# Fitting a minibinder to a strand-and-helix surface of YhjD

The surface of YhjD covered in this study consisted of β-strands, nearby loops and the beginning of a helix, with aromatic and charged side chains lying close together. The binder was a helical miniprotein of 93 residues.

Target sequence: MTRLSRIQLQMMEQAIFLPMVISILNRDLAHLKEHQPFKLNEPYIQLVTFTLKEAQKELYQLKQDLRKEKMKVQQIEHDEGFTTYLFVMDGYEEKHKYFNPRIRHRVEELLTYYFLHQEK

Starting binder sequence: NKELKKAKKEVEKQAKKAKKEGKKLVKKLKELGAESADKAEKRFKRNLRVLKIQEKGLSELKDPLDRKEVLEDAPKMNKRLIRRLERIIRRNQ

Structure prediction before any mutation:
């Protein structure tokens, strides 16, 4: 059971997953530039670069919103099955445990959303 | 809480199955004198540890999709271990 509102929970979870998406995009961009794995490689560089910029803008805004609401998320445990985060609010803390493959799935869904919902 | 109790029993069942089958195969690898027997035993023990972690953490999950994926992952993990041990045995016969 959580005392967080639906919006607060969404913000806390976005604070977990969005940095992971950004980390993946940075790694993929470096790979695309270094190894050029595609015959027509430049469009993939442009897609990943644009996506990275949008994700970074959203993370910046999210960090401002979290600061304003006095909210913080901190990883406190990680093992082969689960990762546990401490959701901190002004005067209140909650532990949230996630199954590691589900974290990957959520990150994949978020990244897929960014790729498929680019402004045209 | 009947669904959670069933889920815990299912993960426990997978752990018991993996322990029985994996122990048998690791023993056979040791009897064959395989160089990789120690490495295979480490993989087997890690698999059991992960299943124990899954069983203990299952009740702490708030998202039912996370619980469903634990239940799906446990038997898959066991199948990968058993197939790997069996492959190593065939290689050393």
């Amino acid at each position: 059971m959580t005392r967080l509102s639906r919006i607060q929970l969404q913000m806390m979870e976005q604070a977990i997953f969005l940095p992971m998406v950004i980390s993946i995009l940075n790694r993929d961009l470096a790979h695309l530039k270094e190894h050029q794995p595609f015959k027509l490689n430049e469009p993939y560089i442009q897609l990943v670069t644009f996506t990275l910029k949008e994700a970074q803008k959203e993370l910046y805004q999210l960090k401002q919103d979290l600061r304003k609401e006095k909210m913080k998320v901190q990883q406190i445990e990680h093992d082969e099955g689960f990762t546990t985060y401490l959701f901190v609010m002004d005067g209140y803390e909650e532990k949230h445990k996630y199954f590691n493959p589900r974290i990957r799935h959520r990150v994949e869904e978020l990244l897929t959303y960014y790729f498929l919902h680019q402004e045209k | 809480n009947k669904e959670l109790k069933k889920a815990k029993k299912e993960v426990e069942k997978q752990a018991k199955k993996a322990k029985k089958e994996g122990k048998k195969l690791v023993k056979k690898l040791k009897e064959l004198g395989a160089e990789s027997a120690d490495k295979a035993e480490k993989r087997f023990k890690r698999n059991l540890r992960v299943l124990k972690i899954q069983e203990k953490g299952l009740s702490e999950l708030k998202d039912p999709l996370d619980r469903k994926e634990v239940l799906e992952d446990a038997p898959k993990m066991n199948k990968r271990l058993i197939r790997r041990l069996e492959r190593i045995i065939r290689r050393n016969q």

Every structure and every effect on binding described here was computed, not measured. Each variant was built from and compared with the incumbent, the best design up to that point. All mutations were in the binder.

## Binder helices 2 and 3

E60W with E69M was predicted to bind worse than the starting design, which remained the incumbent. Both mutations replaced acids with hydrophobic side chains. Neither design could be placed reliably on the target, so no contact could explain the difference.

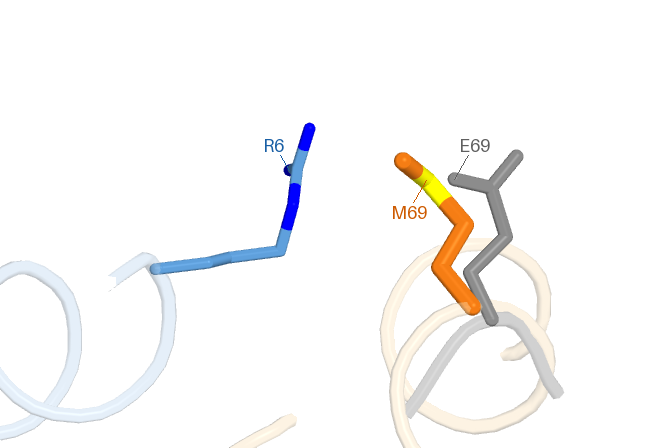
E69M near target R6, with the old binder laid onto the new pose, the old side chain in gray, the new one in orange and the target in blue. These views use one predicted model apiece and draw its polar contacts as dashes; the text goes by what most predictions agree on, which may be fewer bonds.

D66Q, in helix 3, was predicted to improve binding greatly, and this variant became the incumbent. The binder now had a defined position, with Q66 hydrogen-bonding to the backbone of target K97 and F99 and resting against target Y98 and R102. Glutamine reaches farther than aspartate and can donate as well as accept hydrogen bonds, which probably suited the exposed strand backbone.

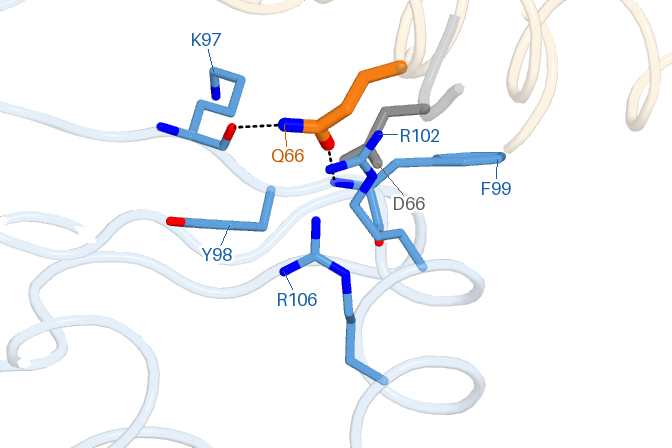
D66Q among target K97, Y98, F99, R102 and R106.

Together, R49N and V70A were predicted to impair binding severely. In helix 2, R49 had formed a salt bridge with target E80, which N49 only grazed. In helix 3, V70 had touched target F82 and F99, whereas A70 reached only F99. Binder D63 and E69 also lost interactions with target R102, and new contacts along the strands apparently did not compensate.

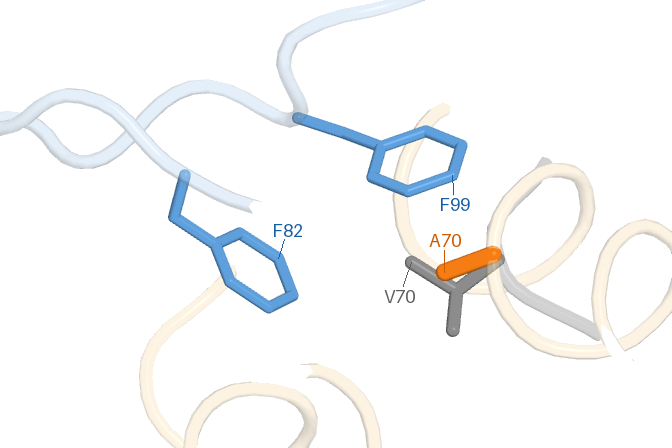
V70A beside target F82 and F99.

E60Y, in helix 2, was predicted to worsen binding. E60 had made a salt bridge with target K97. The variant adopted a different pose, in which Y60 lay against target M11, E58 and L62 and formed hydrogen bonds with partners including target Q10 and D65. The result therefore reflected a relocated interface as well as a lost charge pair.

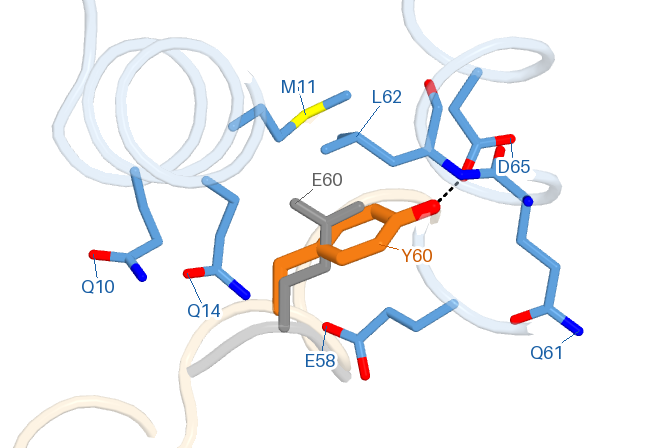
E60Y with target Q10, M11, E58, Q61, L62 and D65, the old binder laid onto the new pose.

R49K left predicted binding about the same and was not kept. Lysine preserved the positive charge but scarcely reached target E80, suggesting that the salt bridge from binder R49 contributed little.

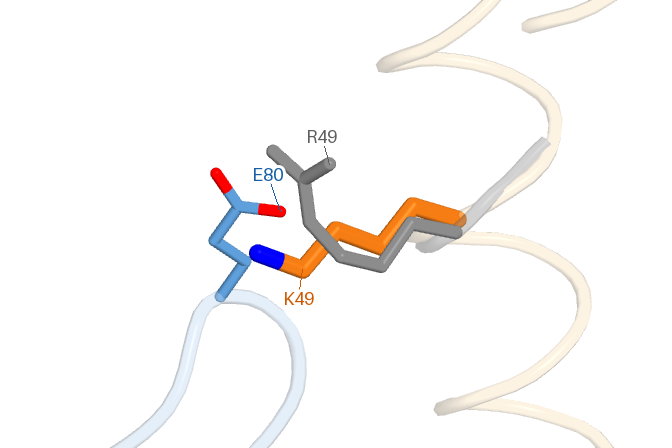
R49K opposite target E80.

## Around target F99, P101 and R102

The helix 3 pair L65E and D73H was predicted to improve binding, and both mutations were carried forward. Binder position 65 only brushed target R102, before and after. D73 had contacted target F99, while H73 also reached target P101. A ring plausibly suited these nonpolar neighbors better than a carboxylate, although neither mutation was tested alone.

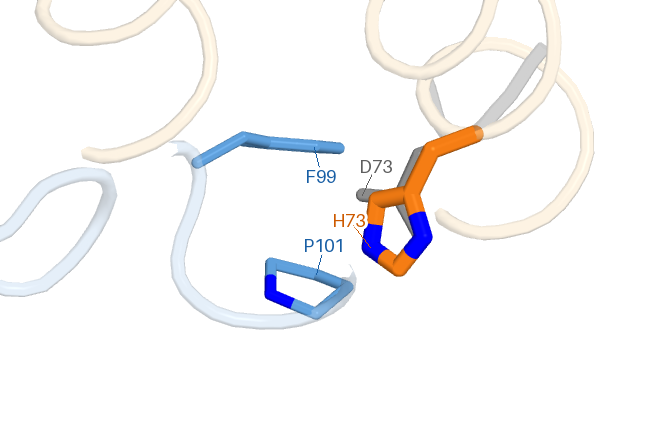
D73H next to target F99 and P101.

A variant carrying E69P and V70I was predicted to bind far worse. P69 still touched target F99 but lacked the salt bridge from E69 to target R102, and binder D63 lost its bridge to the same arginine. I70 kept valine's partners, target F82 and F99. Lost charge pairing and proline's tendency to distort helices were both plausible causes.

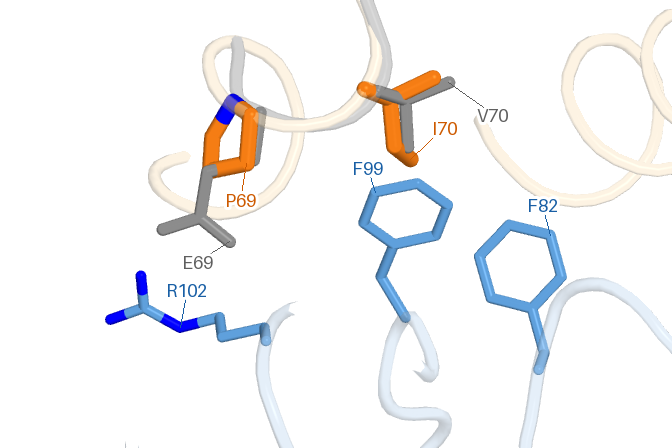
V70I and E69P with target F82, F99 and R102.

Q66D combined with H73W was predicted to impair binding greatly. Q66 had bonded to the target backbone and H73 had covered target F99 and P101, but the variant had no dependable placement. This echoed the starting design, which also carried D66, though the bulky tryptophan may have contributed.

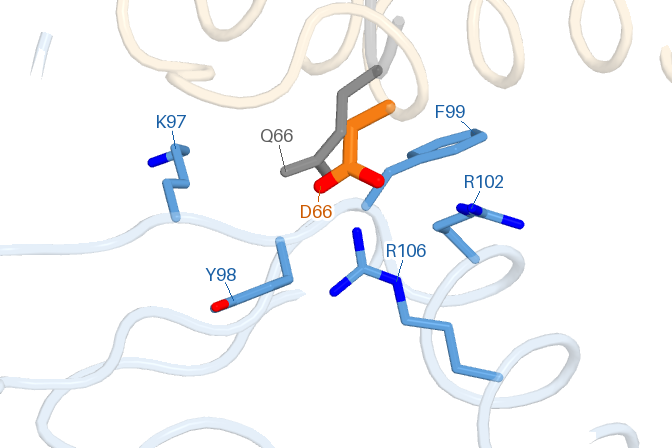
Q66D with target K97, Y98, F99, R102 and R106.

With K62I and Q66E, predicted binding was again much worse. In the binder's loop, I62 kept the contact with target H96 and added target M1. E66 retained the hydrogen bond to the target F99 backbone but lost the one to K97, probably because a carboxylate has no hydrogen to donate. It gained a salt bridge with target R102, while binder E69 lost its own.

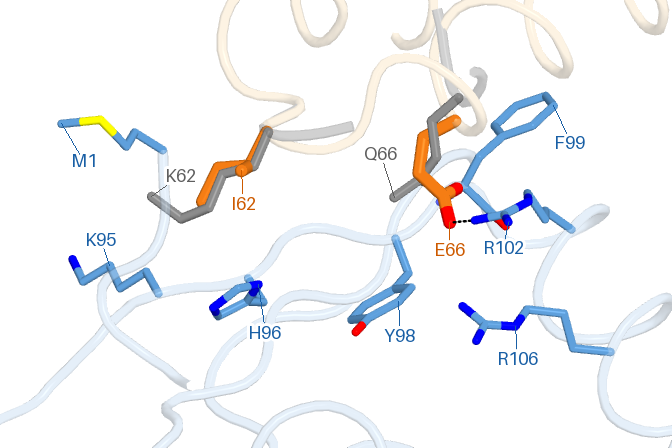
Q66E and K62I with target M1, H96, Y98, F99 and R102.

## Binder helix 2 and target E80 to F82

Q54N made no appreciable difference to predicted binding, and the incumbent stayed. The shorter amide still lay against target F99. Binder K62 lost its contact with target H96, apparently at little cost.

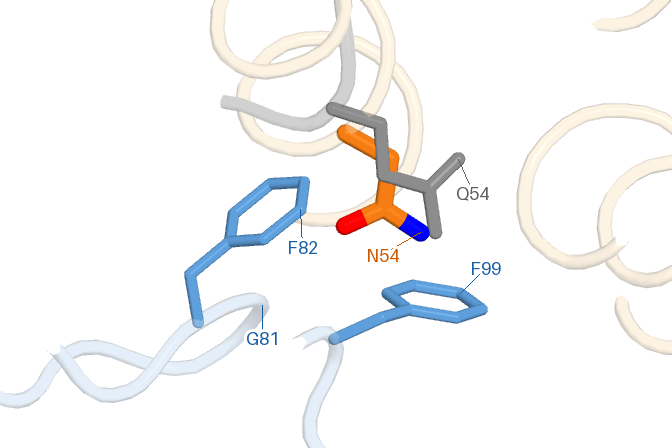
Q54N near target G81, F82 and F99.

V50T with Q54Y was predicted to bind better and became the new incumbent. V50 had simply rested against target E80, whereas the similarly sized T50 hydrogen-bonded to it. Y54 kept glutamine's contact with target F99 and extended to target G81, where the absence of a side chain may have left room for a ring. Either mutation, or both, could have supplied the gain.

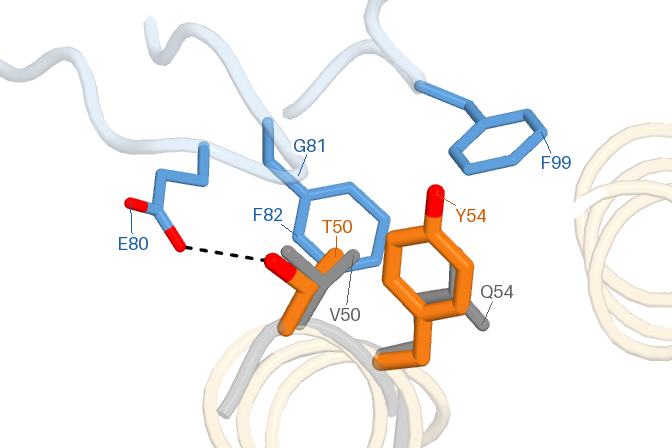
Q54Y and V50T facing target E80, G81, F82 and F99.

G57P and E60H were together predicted to impair binding sharply. G57 had sat at the fringe of target F82 and K97, and E60 had paired with that lysine. The variant could not be positioned with confidence. Proline may have disrupted helix 2, while histidine removed the negative charge.

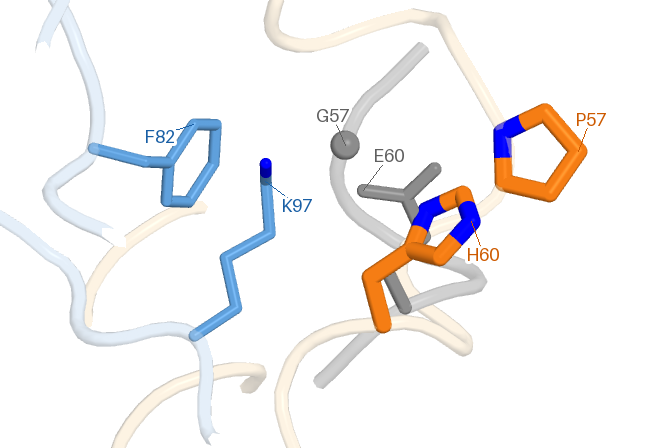
G57P and E60H near target F82 and K97, with the variant laid onto the earlier design's pose.

## The target's aromatic patch and its charged rim

Much worse binding was predicted for R46Q with E69F. In helix 2, Q46 replaced arginine's salt bridge to target E80 with a hydrogen bond. F69 spread over target F99, P101, R102 and H105 but gave up the salt bridge to R102. Binder I53 also lost target D79, and binder V70 lost target F82. The ring's broader contact seemingly could not offset these losses.

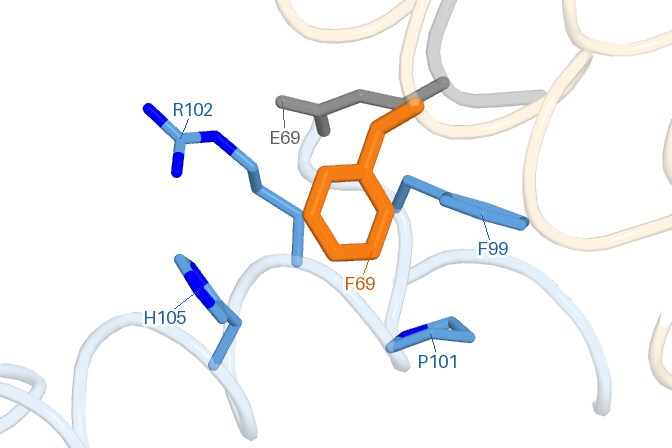
E69F with target F99, P101, R102 and H105.

The K62S and V70R variant was predicted to bind far worse, and its pose was uncertain. K62 had touched target H96, and V70 had nestled against target F82 and F99. A long, charged arginine probably fitted poorly in that hydrophobic space, although its effect was not separated from the serine's.

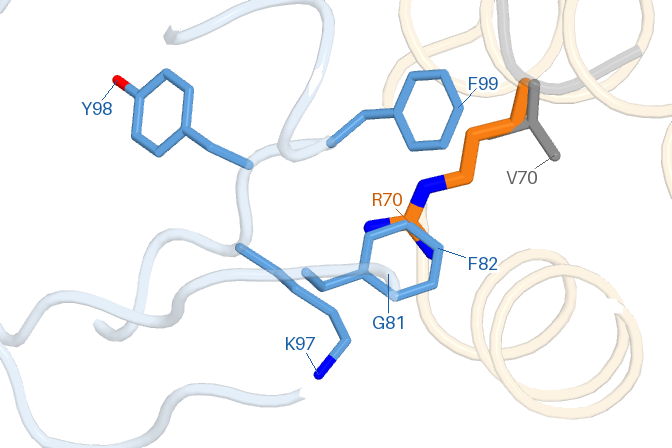
V70R near target G81, F82, K97, Y98 and F99, with the variant laid onto the earlier design's pose.

Pairing T50F with E60Y was predicted to impair binding heavily. F50 still touched target E80 but without threonine's hydrogen bond, and Y60 touched target K97 without glutamate's salt bridge. Binder I53 lost target D79 as well. These charged target residues appeared to favor complementary polar partners over aromatic rings.

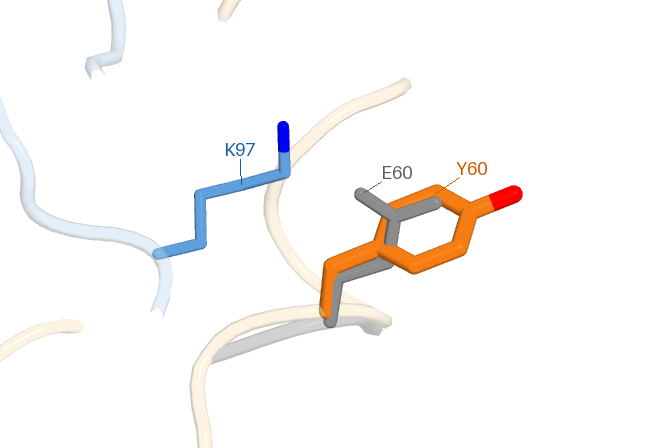
E60Y beside target K97.

Y54H with E69T also gave far worse predicted binding. Both new side chains stayed against target F99, but H54 no longer reached target G81, and T69 lost target R102. The salt bridge from binder D63 to R102 and the contact from binder I53 to target D79 disappeared too, while binder L61 gained target Y98. Weaker charge pairing may have been part of the cause.

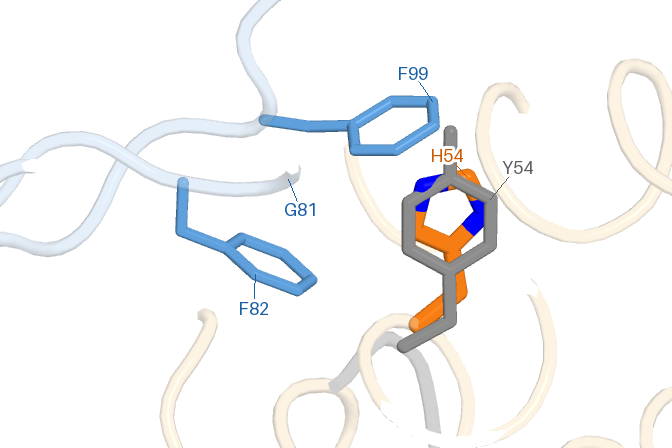
Y54H with target G81, F82 and F99.

## The target backbone from K97 to F99

E65L and Q66D, both returns to starting residues, were predicted to impair binding greatly. L65 made fuller contact with target R102. D66 formed a salt bridge with that arginine and bonded to the target F99 backbone, but not to that of K97. Elsewhere, binder L61 gained target Y98 and binder I53 lost target D79. As with E66, an added charge pair seemed a poor substitute for the amide.

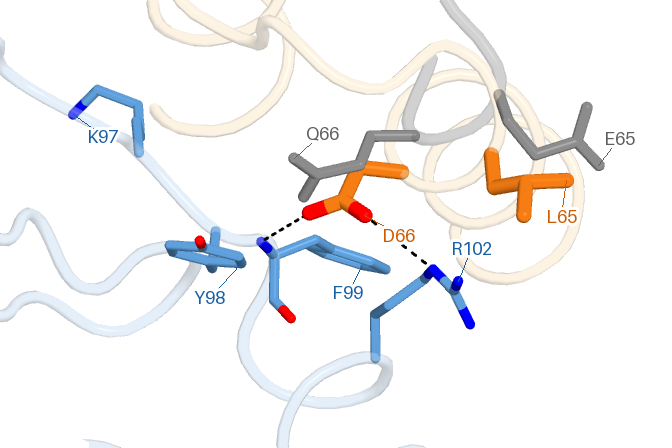
Q66D and E65L with target K97, Y98, F99 and R102.

Q66L alone was predicted to make binding far worse. Leucine, whose side chain cannot hydrogen-bond, kept only the contact with target R102. Binder I53, K62 and D63 also lost their respective interactions with target D79, H96 and R102, suggesting that glutamine's hold on the backbone helped seat the wider interface.

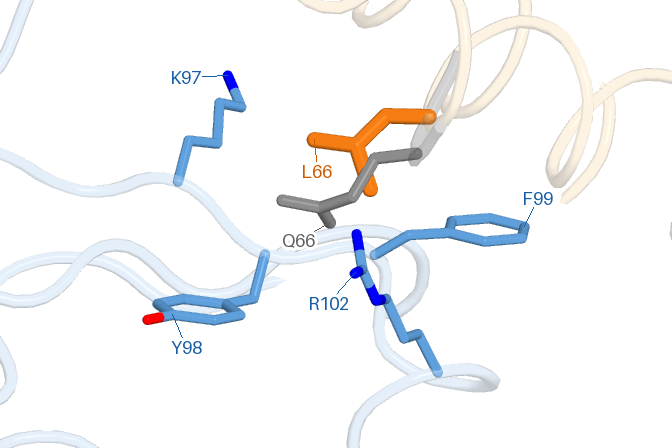
Q66L facing target K97, Y98, F99 and R102.

## The whole interface

The best design carried V50T, Q54Y, L65E, D66Q and D73H. It had a confidently modelled interface and was predicted to bind far better than the start.

Final binder sequence: NKELKKAKKEVEKQAKKAKKEGKKLVKKLKELGAESADKAEKRFKRNLRTLKIYEKGLSELKDPEQRKEVLEHAPKMNKRLIRRLERIIRRNQ

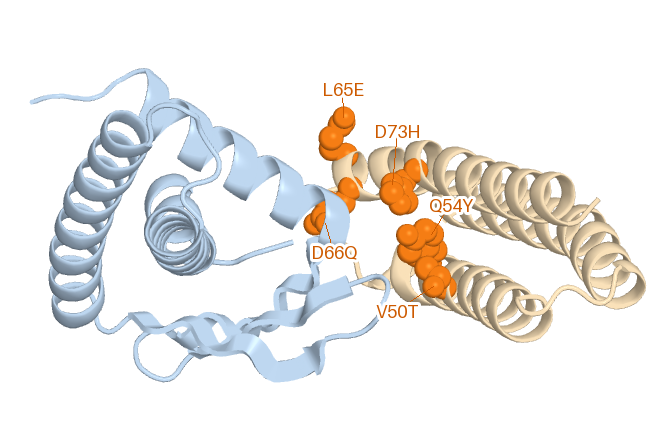
The final complex, with the target in pale blue, the binder in pale orange and side chains that differ from the start as orange spheres.

The predictions most clearly favored glutamine at binder position 66, where a neutral amide could bond to the backbone of target K97 and F99. Around it, they favored a compact hydrophobic V70 against target F82 and F99, with rings at binder positions 54 and 73 extending coverage to target G81 and P101. Binder I53 and L61 also lined target F82 but were never varied.

At the rim, the favored design offered complementary polar groups: binder R46 and T50 for target E80, binder E60 for target K97, and binder D63 and E69 for target R102. Binder position 49 tolerated lysine. Most evidence outside position 66 came from paired mutations, so those individual preferences were less certain.

The predictions argued against an acid or leucine at binder position 66, prolines within the contacting helices, alanine or arginine at position 70, and exchanging the salt bridges at positions 60 and 69 for aromatic bulk.